The target was primosomal replication protein N from Alcanivoracaceae.

Target sequence: MSTQQNCCVLTGQIAEIEPVRYTPAGVPRLRVWLEHRSRQEEAGTPREVHARLAVILAGTLTDSASGLNVGDQVRVEGFISRAGLKGDAKDRLQLHAQSLSRLD

Starting nanobody (VHH), numbered sequentially along the chain: QVQLQESGGGLVQAGGSLRLSCAASGSISSIDAMGWYRQAPGKEREFVAAITRDGETYYADSVKGRFTISRDNAKNTVYLQMNSLKPEDTAVYYCAVFENGSSFRLYWGQGTQVTVSS

A model of the two together, with the target as the first chain:
């Protein structure tokens, strides 16, 4: 199988921070909701874009998330994955963060 | 400000037991989870155990069956009962607290030394 690429960069405002959960292996995971607004060009035409997407922070990235507030503007780099294996979650996407930084 | 105070560490012979405590004090709005991590000399800090607000418990494979985590919500205190201790359990044990309300904060204790002699 050839190696496929999966890279996503998104900026937005933290709308919600869900309670911490753990994987069965004991890795902490934090799900935050990011609201994005921008103007984009699509087929030569300006377009207003609004997106709300779950962002998953795991492991040591939860340490780096210390101090994060609802309302903060952030930049997230990572990869897209489905939210779960069953039901509606297999059809929903989420952004798994590899880095997160706060914007002024 | 939140302060974490660990206690209960010390020197014990292999096969023995210790009970660690970590009390959280100060201005705490909401605790999502409390847990224990450890770091041996020259190694990276590793997960030991955690307990969530809802009482779910999680353990590293290396301690399952030997360690038991519990909490006293009235005292904002987490405990780690460590039985059947082995020399490889020797480390500094750190308490960690996840606070989540209008802000997300991770607090670390100063650590307590656990030494298991053969």

All structures and effects on binding described here were computed, and none was tested experimentally.

## Trial 1: F104G

Binder F104, in CDR3, rested against target I17, L30, A65 and S66 and made backbone hydrogen bonds with G67 and L68. The predicted verdict on F104G was strongly detrimental. No reliable binding pose emerged. Glycine probably left a hydrophobic patch uncovered and loosened the backbone that paired with the target loop.

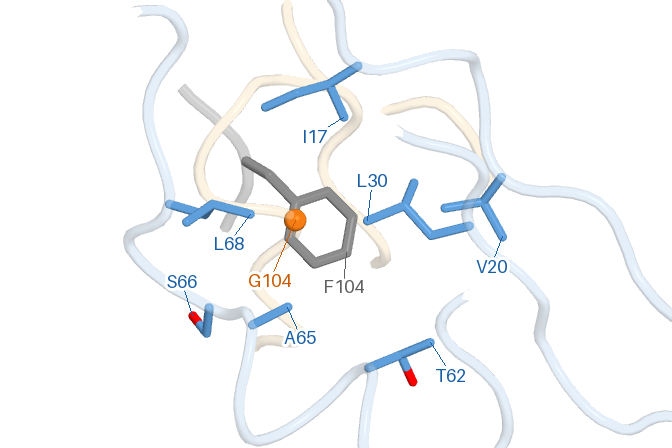
F104G overlaid on the earlier pose near target I17, L30 and A65, with the old side chain gray, the new one orange and target residues blue. Here and below, any dashes link polar atoms that lie close in one sampled model; the discussion ignores those that don't recur across predictions.

## Trial 2: L106F

L106, also in CDR3, lay against target helix residue D63, and its backbone hydrogen-bonded to S66. The L106F variant was predicted to bind worse than the starting design. Both contacts survived, and binder S103 gained a hydrogen bond to target N69, so the contacts did not explain the decline.

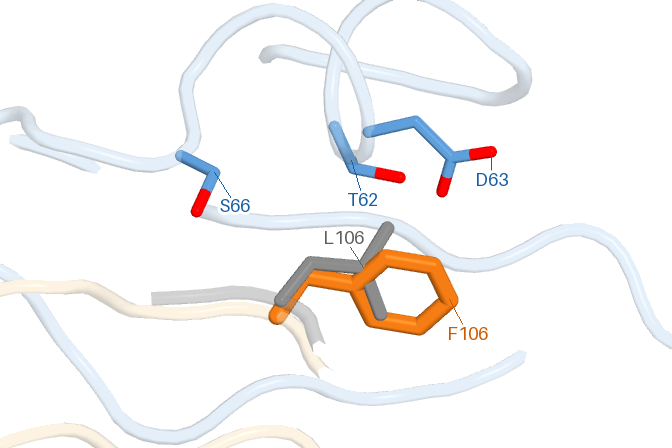
L106F beside target T62, D63 and S66.

## Trial 3: A50F and Y59D

In CDR2, A50 contacted target Y22, while Y59 only grazed target P24. With A50F and Y59D, predicted binding weakened. The model could not place the variant with confidence. Phenylalanine may have crowded Y22, though trading an aromatic ring for a charge at binder position 59 could also have contributed.

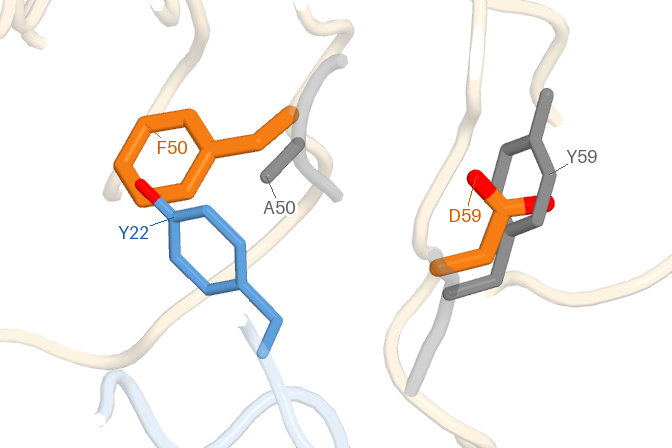
A50F and Y59D, shown with target Y22.

## Trial 4: T52Y

T52 was another CDR2 residue touching target Y22, which sits on a strand. T52Y was judged highly detrimental to predicted binding. It yielded no dependable pose. A tyrosine ring was probably too large for the space that the compact, branched threonine had occupied.

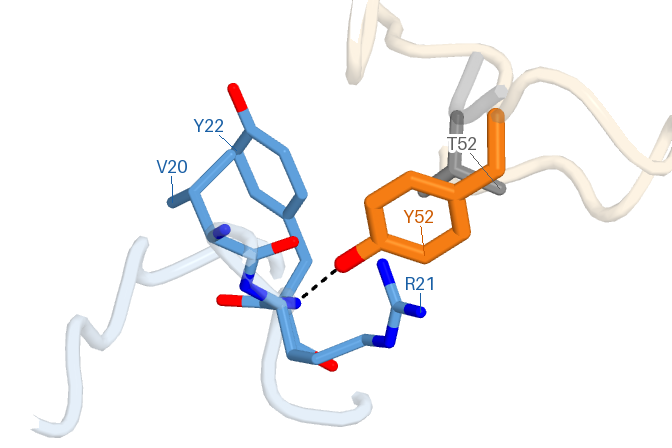
T52Y near target V20, R21 and Y22.

## Trial 5: R105Y

CDR3 residue R105 lay against G67 in a target loop. The R105Y variant was expected to bind much worse. Its placement on the target was uncertain. Arginine is flexible and can donate hydrogen bonds to exposed backbone carbonyls, a role a rigid ring may have been unable to fill.

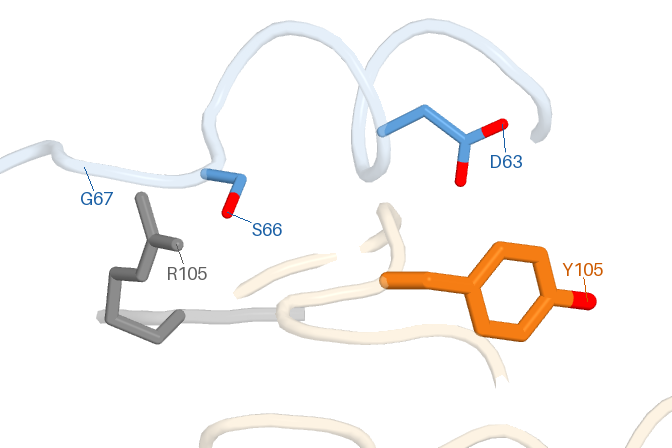
R105Y superimposed on the earlier pose, with target D63, S66 and G67.

## Trial 6: D32F and A50F

D32, in CDR1, touched target P19 and V20 and hydrogen-bonded to the V20 backbone, while binder A50 met target Y22. With D32F and A50F, modeled binding fell sharply. No convincing complex formed. Phenylalanine removed a polar side chain beside the target backbone and added bulk at both sites, but the two effects could not be separated.

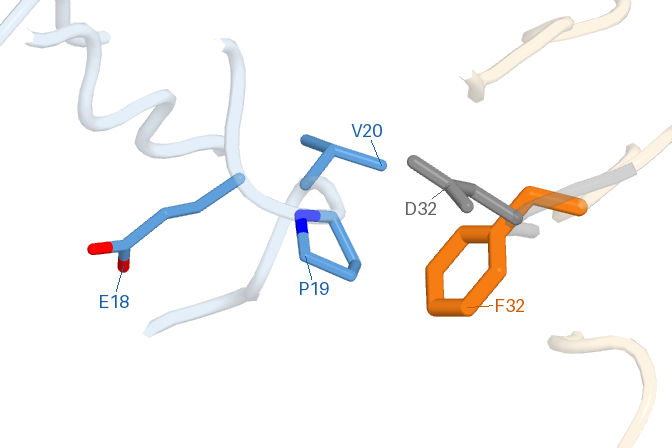
D32F next to target E18, P19 and V20.

## Trial 7: Y58V and F98W

Y58 in CDR2 leaned on target Y22, and F98 in CDR3 covered target V20 and P28. The computed verdict on Y58V with F98W was heavily unfavorable. The pose was unresolved. Valine may have given up useful aromatic contact, tryptophan may have overfilled its site, or both.

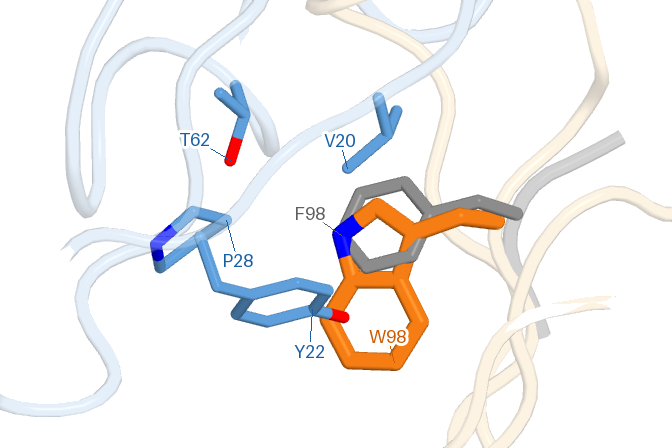
F98W laid onto the earlier pose among target V20, Y22, P28 and T62.

## Trial 8: S103Y

S103, in CDR3, contacted target loop residue N69. The S103Y variant came out as a far weaker predicted binder. It had no trustworthy pose. The position lay between binder residues that paired with the target backbone, so a large ring may have disturbed that pairing.

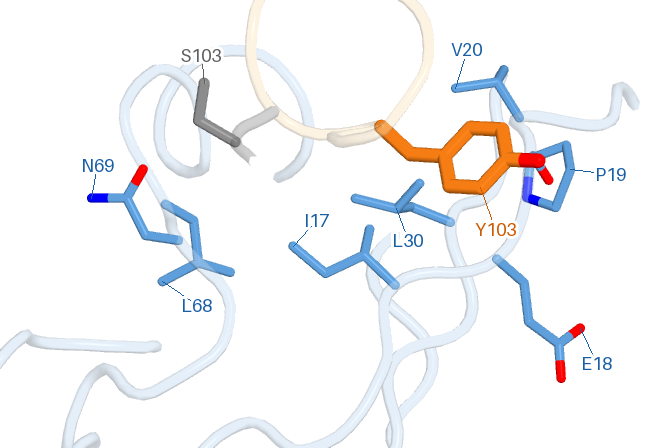
S103Y overlaid on the earlier pose, with target residues including I17, L68 and N69.

## Trial 9: D32N and S102R

Binder D32 contacted target P19 and V20, and CDR3 residue S102 shared a backbone hydrogen bond with target V70. With D32N and S102R, predicted binding improved, and this variant replaced the starting design as the current lead.

R102 kept the backbone bond and also lay against V70, plausibly through the hydrocarbon part of its side chain. N32 retained only P19. Elsewhere, binder N100 reached target P19 and binder F104 reached target T62. The added packing, or a less negative binder near acidic target residues such as E18, could have helped, but neither substitution was tested alone.

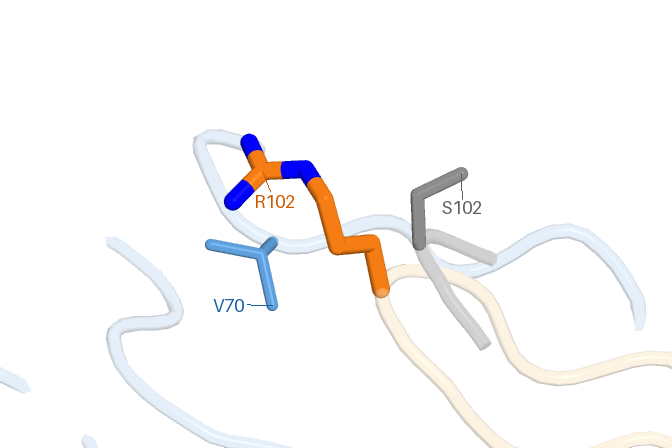
S102R beside target V70.

## Trial 10: R102K and L106F

In the current lead, R102 both touched and backbone-bonded to target V70, and L106 met target D63 and S66. R102K with L106F was rated detrimental to predicted binding. Lysine preserved the charge and backbone bond but lost the packing on V70, while F106 kept leucine's contacts. Because L106F had already been unfavorable alone, lysine's share of the loss was unclear.

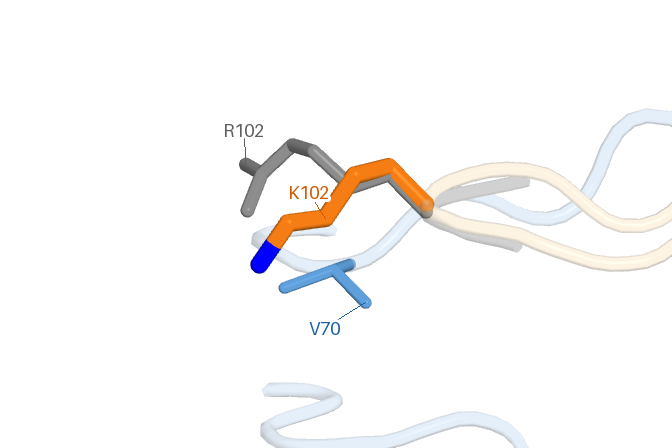
R102K beside target V70.

## Trial 11: T52I and N100T

Binder T52 had no consistent target contact in the current lead. N100, in CDR3, touched target P19 and hydrogen-bonded to the E18 backbone. The variant carrying T52I and N100T was predicted to bind better and became the current lead.

I52 settled against target Y22, while binder A33 lost contact with it. T100 stayed on P19 without the E18 bond. Binder N32 gained packing and a hydrogen bond at target V20, which binder F104 now touched too. Isoleucine probably offered Y22 a nonpolar surface without tyrosine's bulk, although the gain belonged to the pair.

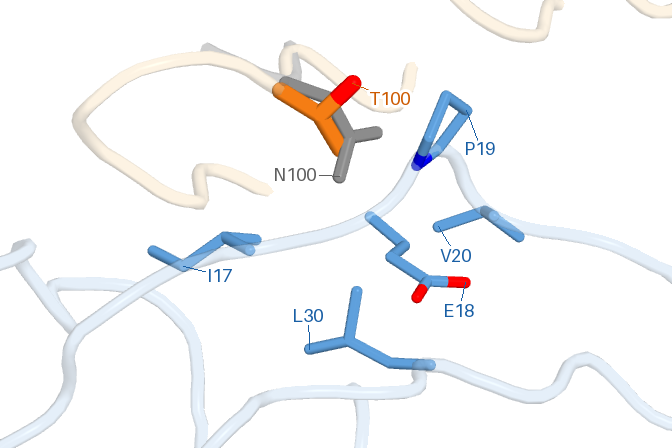
N100T among target I17, E18, P19, V20 and L30.

## Trial 12: F104R and L106G

Binder F104 now spanned target I17, V20, L30, T62, A65 and S66, and binder L106 still met D63 and S66. With F104R and L106G, predicted binding dropped steeply. No credible pose remained. Arginine would have put a charge into a largely nonpolar site, and glycine would have withdrawn leucine from the helix. Either could have been costly.

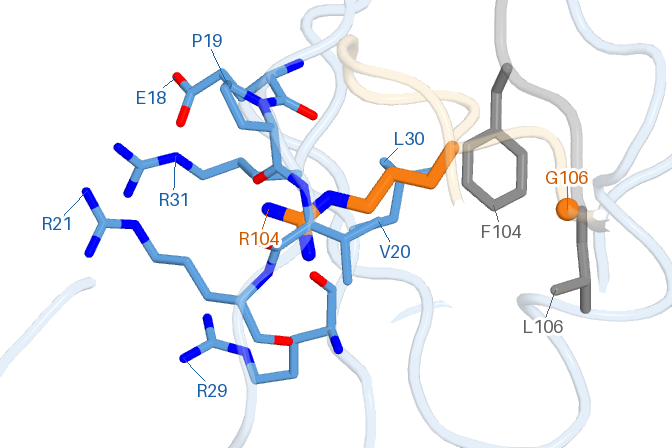
F104R and L106G superimposed on the earlier pose, with target residues including V20, R21 and L30.

## Trial 13: R105G and L106I

In the current lead, R105 lay on target G67 and hydrogen-bonded to N69 and the backbone of G67 and L68. Binder L106 contacted target D63 and S66. The modeled verdict on R105G with L106I was severely detrimental.

G105 merely brushed S66 and G67, and binder F104 lost target V20. I106 widened its contacts to include T62, binder E56 formed a salt bridge with target R21, and binder S103 touched target N69. The loss of arginine's hydrogen bonds probably outweighed these gains, though isoleucine's effect was not isolated.

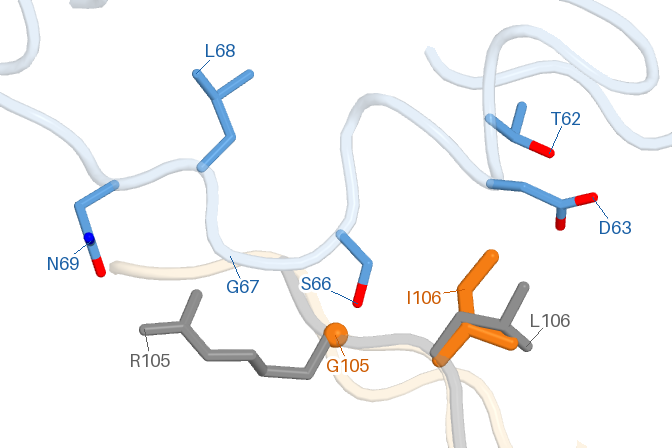
L106I and R105G along target T62, D63 and S66 through N69.

## Trial 14: A50W and R105S

Binder A50 sat against target Y22, and binder R105 bonded to the target loop from G67 to N69. The A50W and R105S variant was expected to bind far worse. It could not be positioned reliably. Serine was probably too short to replace arginine's bonds, and tryptophan may have been too large beside Y22.

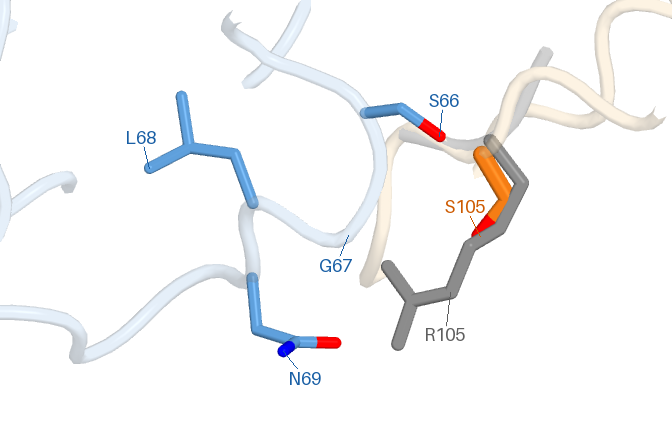
R105S facing target S66, G67, L68 and N69.

## Trial 15: I52F and G101I

Binder I52 contacted target Y22, while G101 in CDR3 lightly touched target I17 and V70. With I52F and G101I, computed binding weakened greatly. The model found no settled pose. This echoed T52Y and suggested limited room for a ring, but isoleucine could equally have blocked a CDR3 turn that needed glycine.

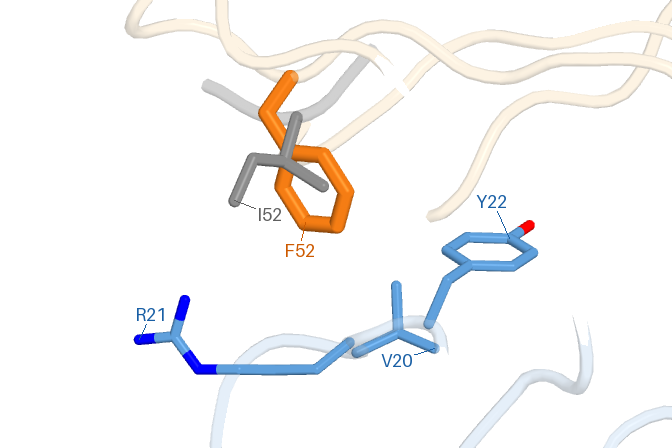
I52F near target V20, R21 and Y22.

## Trial 16: T100Y and F104H

Binder T100 touched target P19, and binder F104 filled the patch around target I17 and L30. T100Y with F104H was judged detrimental to predicted binding.

Y100 stayed on P19. H104 kept I17, L30, A65 and the backbone pairing, and hydrogen-bonded to the T62 backbone, but no longer packed against V20, T62 or S66. Binder N32 lost packing on target V20 and binder F98 lost target P28, although the salt bridge between binder E56 and target R21 appeared. The smaller, more polar ring may have preserved the pose while filling the patch less well, with tyrosine's part unresolved.

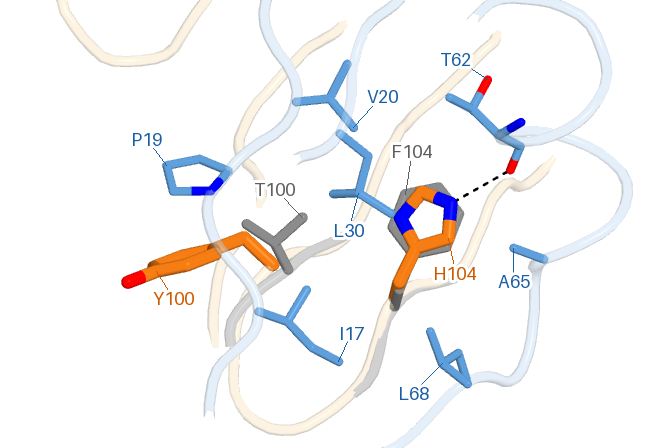
F104H and T100Y with target residues including I17, P19, L30 and T62.

## Trial 17: F98L and R102H

Binder F98 covered target V20 and P28, and binder R102 engaged target V70. The variant with F98L and R102H was predicted to bind much worse. L98 kept V20 but lost P28, while H102 preserved both kinds of contact with V70. Binder F104 also lost V20, and binder S103 gained target N69. Thinner hydrophobic packing was a plausible cause, though losing arginine's charge may have mattered too.

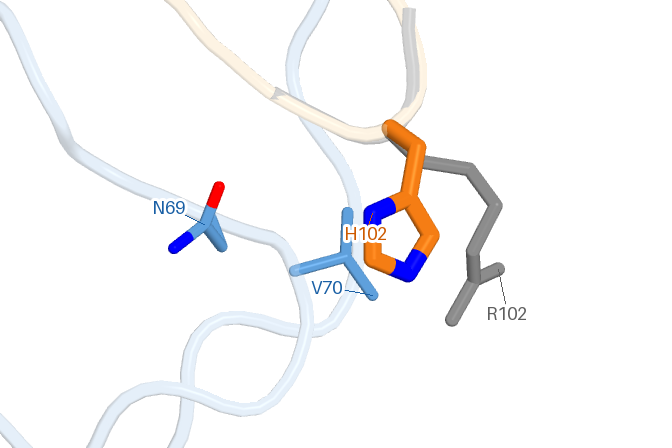
R102H beside target N69 and V70.

## Trial 18: N32S

Binder N32 touched target P19 and V20 and hydrogen-bonded to the V20 backbone. With N32S, predicted binding improved, making this the current lead.

Serine kept P19 and the hydrogen bond but gave up packing on V20, as did binder F104. Binder A33, R53 and Y58 gained contacts with target V20, P19 and T23, respectively. The shorter side chain probably let CDR1 and CDR2 sit closer while still satisfying the target backbone.

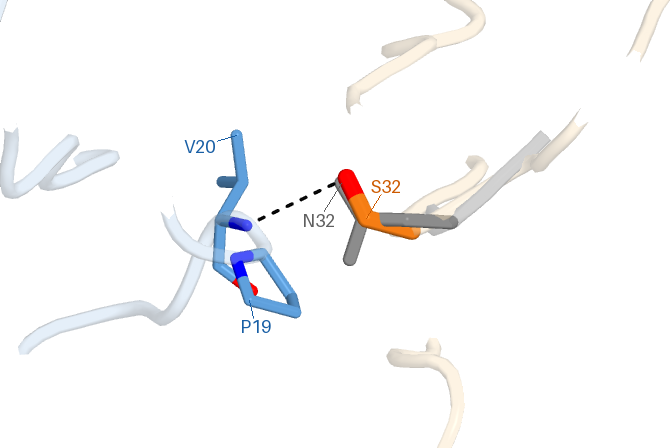
N32S next to target P19 and V20.

## The resulting design

The best design was the lead from trial 18. It carried D32S, T52I, N100T and S102R, had a confidently modeled interface, and was predicted to bind far better than the starting nanobody.

Final sequence: QVQLQESGGGLVQAGGSLRLSCAASGSISSISAMGWYRQAPGKEREFVAAIIRDGETYYADSVKGRFTISRDNAKNTVYLQMNSLKPEDTAVYYCAVFETGRSFRLYWGQGTQVTVSS

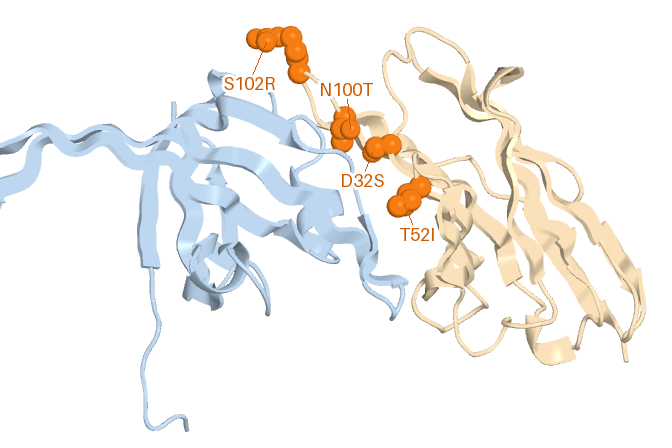
The whole final complex, with the target pale blue, the binder pale orange and side chains that differ from the start as orange spheres.

## What the target favored

The predictions favored a CDR3 that paired its backbone with target G67, L68 and V70 and placed F104 in the hydrophobic patch around I17, L30 and A65. Beside it, they favored R105 for hydrogen bonds to the target loop, L106 against the helix and F98 across target V20 and P28. R102 on target V70 and T100 on target I17 through P19 were also retained, although each entered with another substitution.

Around target Y22, the preferred binder kept the rings of framework F47 and CDR2 Y58, with a small A50 and an aliphatic I52. At binder position 32, the models favored a small polar side chain able to bond to the target V20 backbone.

The predictions argued against aromatic rings at binder positions 32, 50, 52, 103 and 106, and against replacing F98, F104 or R105, with the evidence firmest where single substitutions were tried. An extra hydrogen bond or salt bridge did not by itself signal better predicted binding.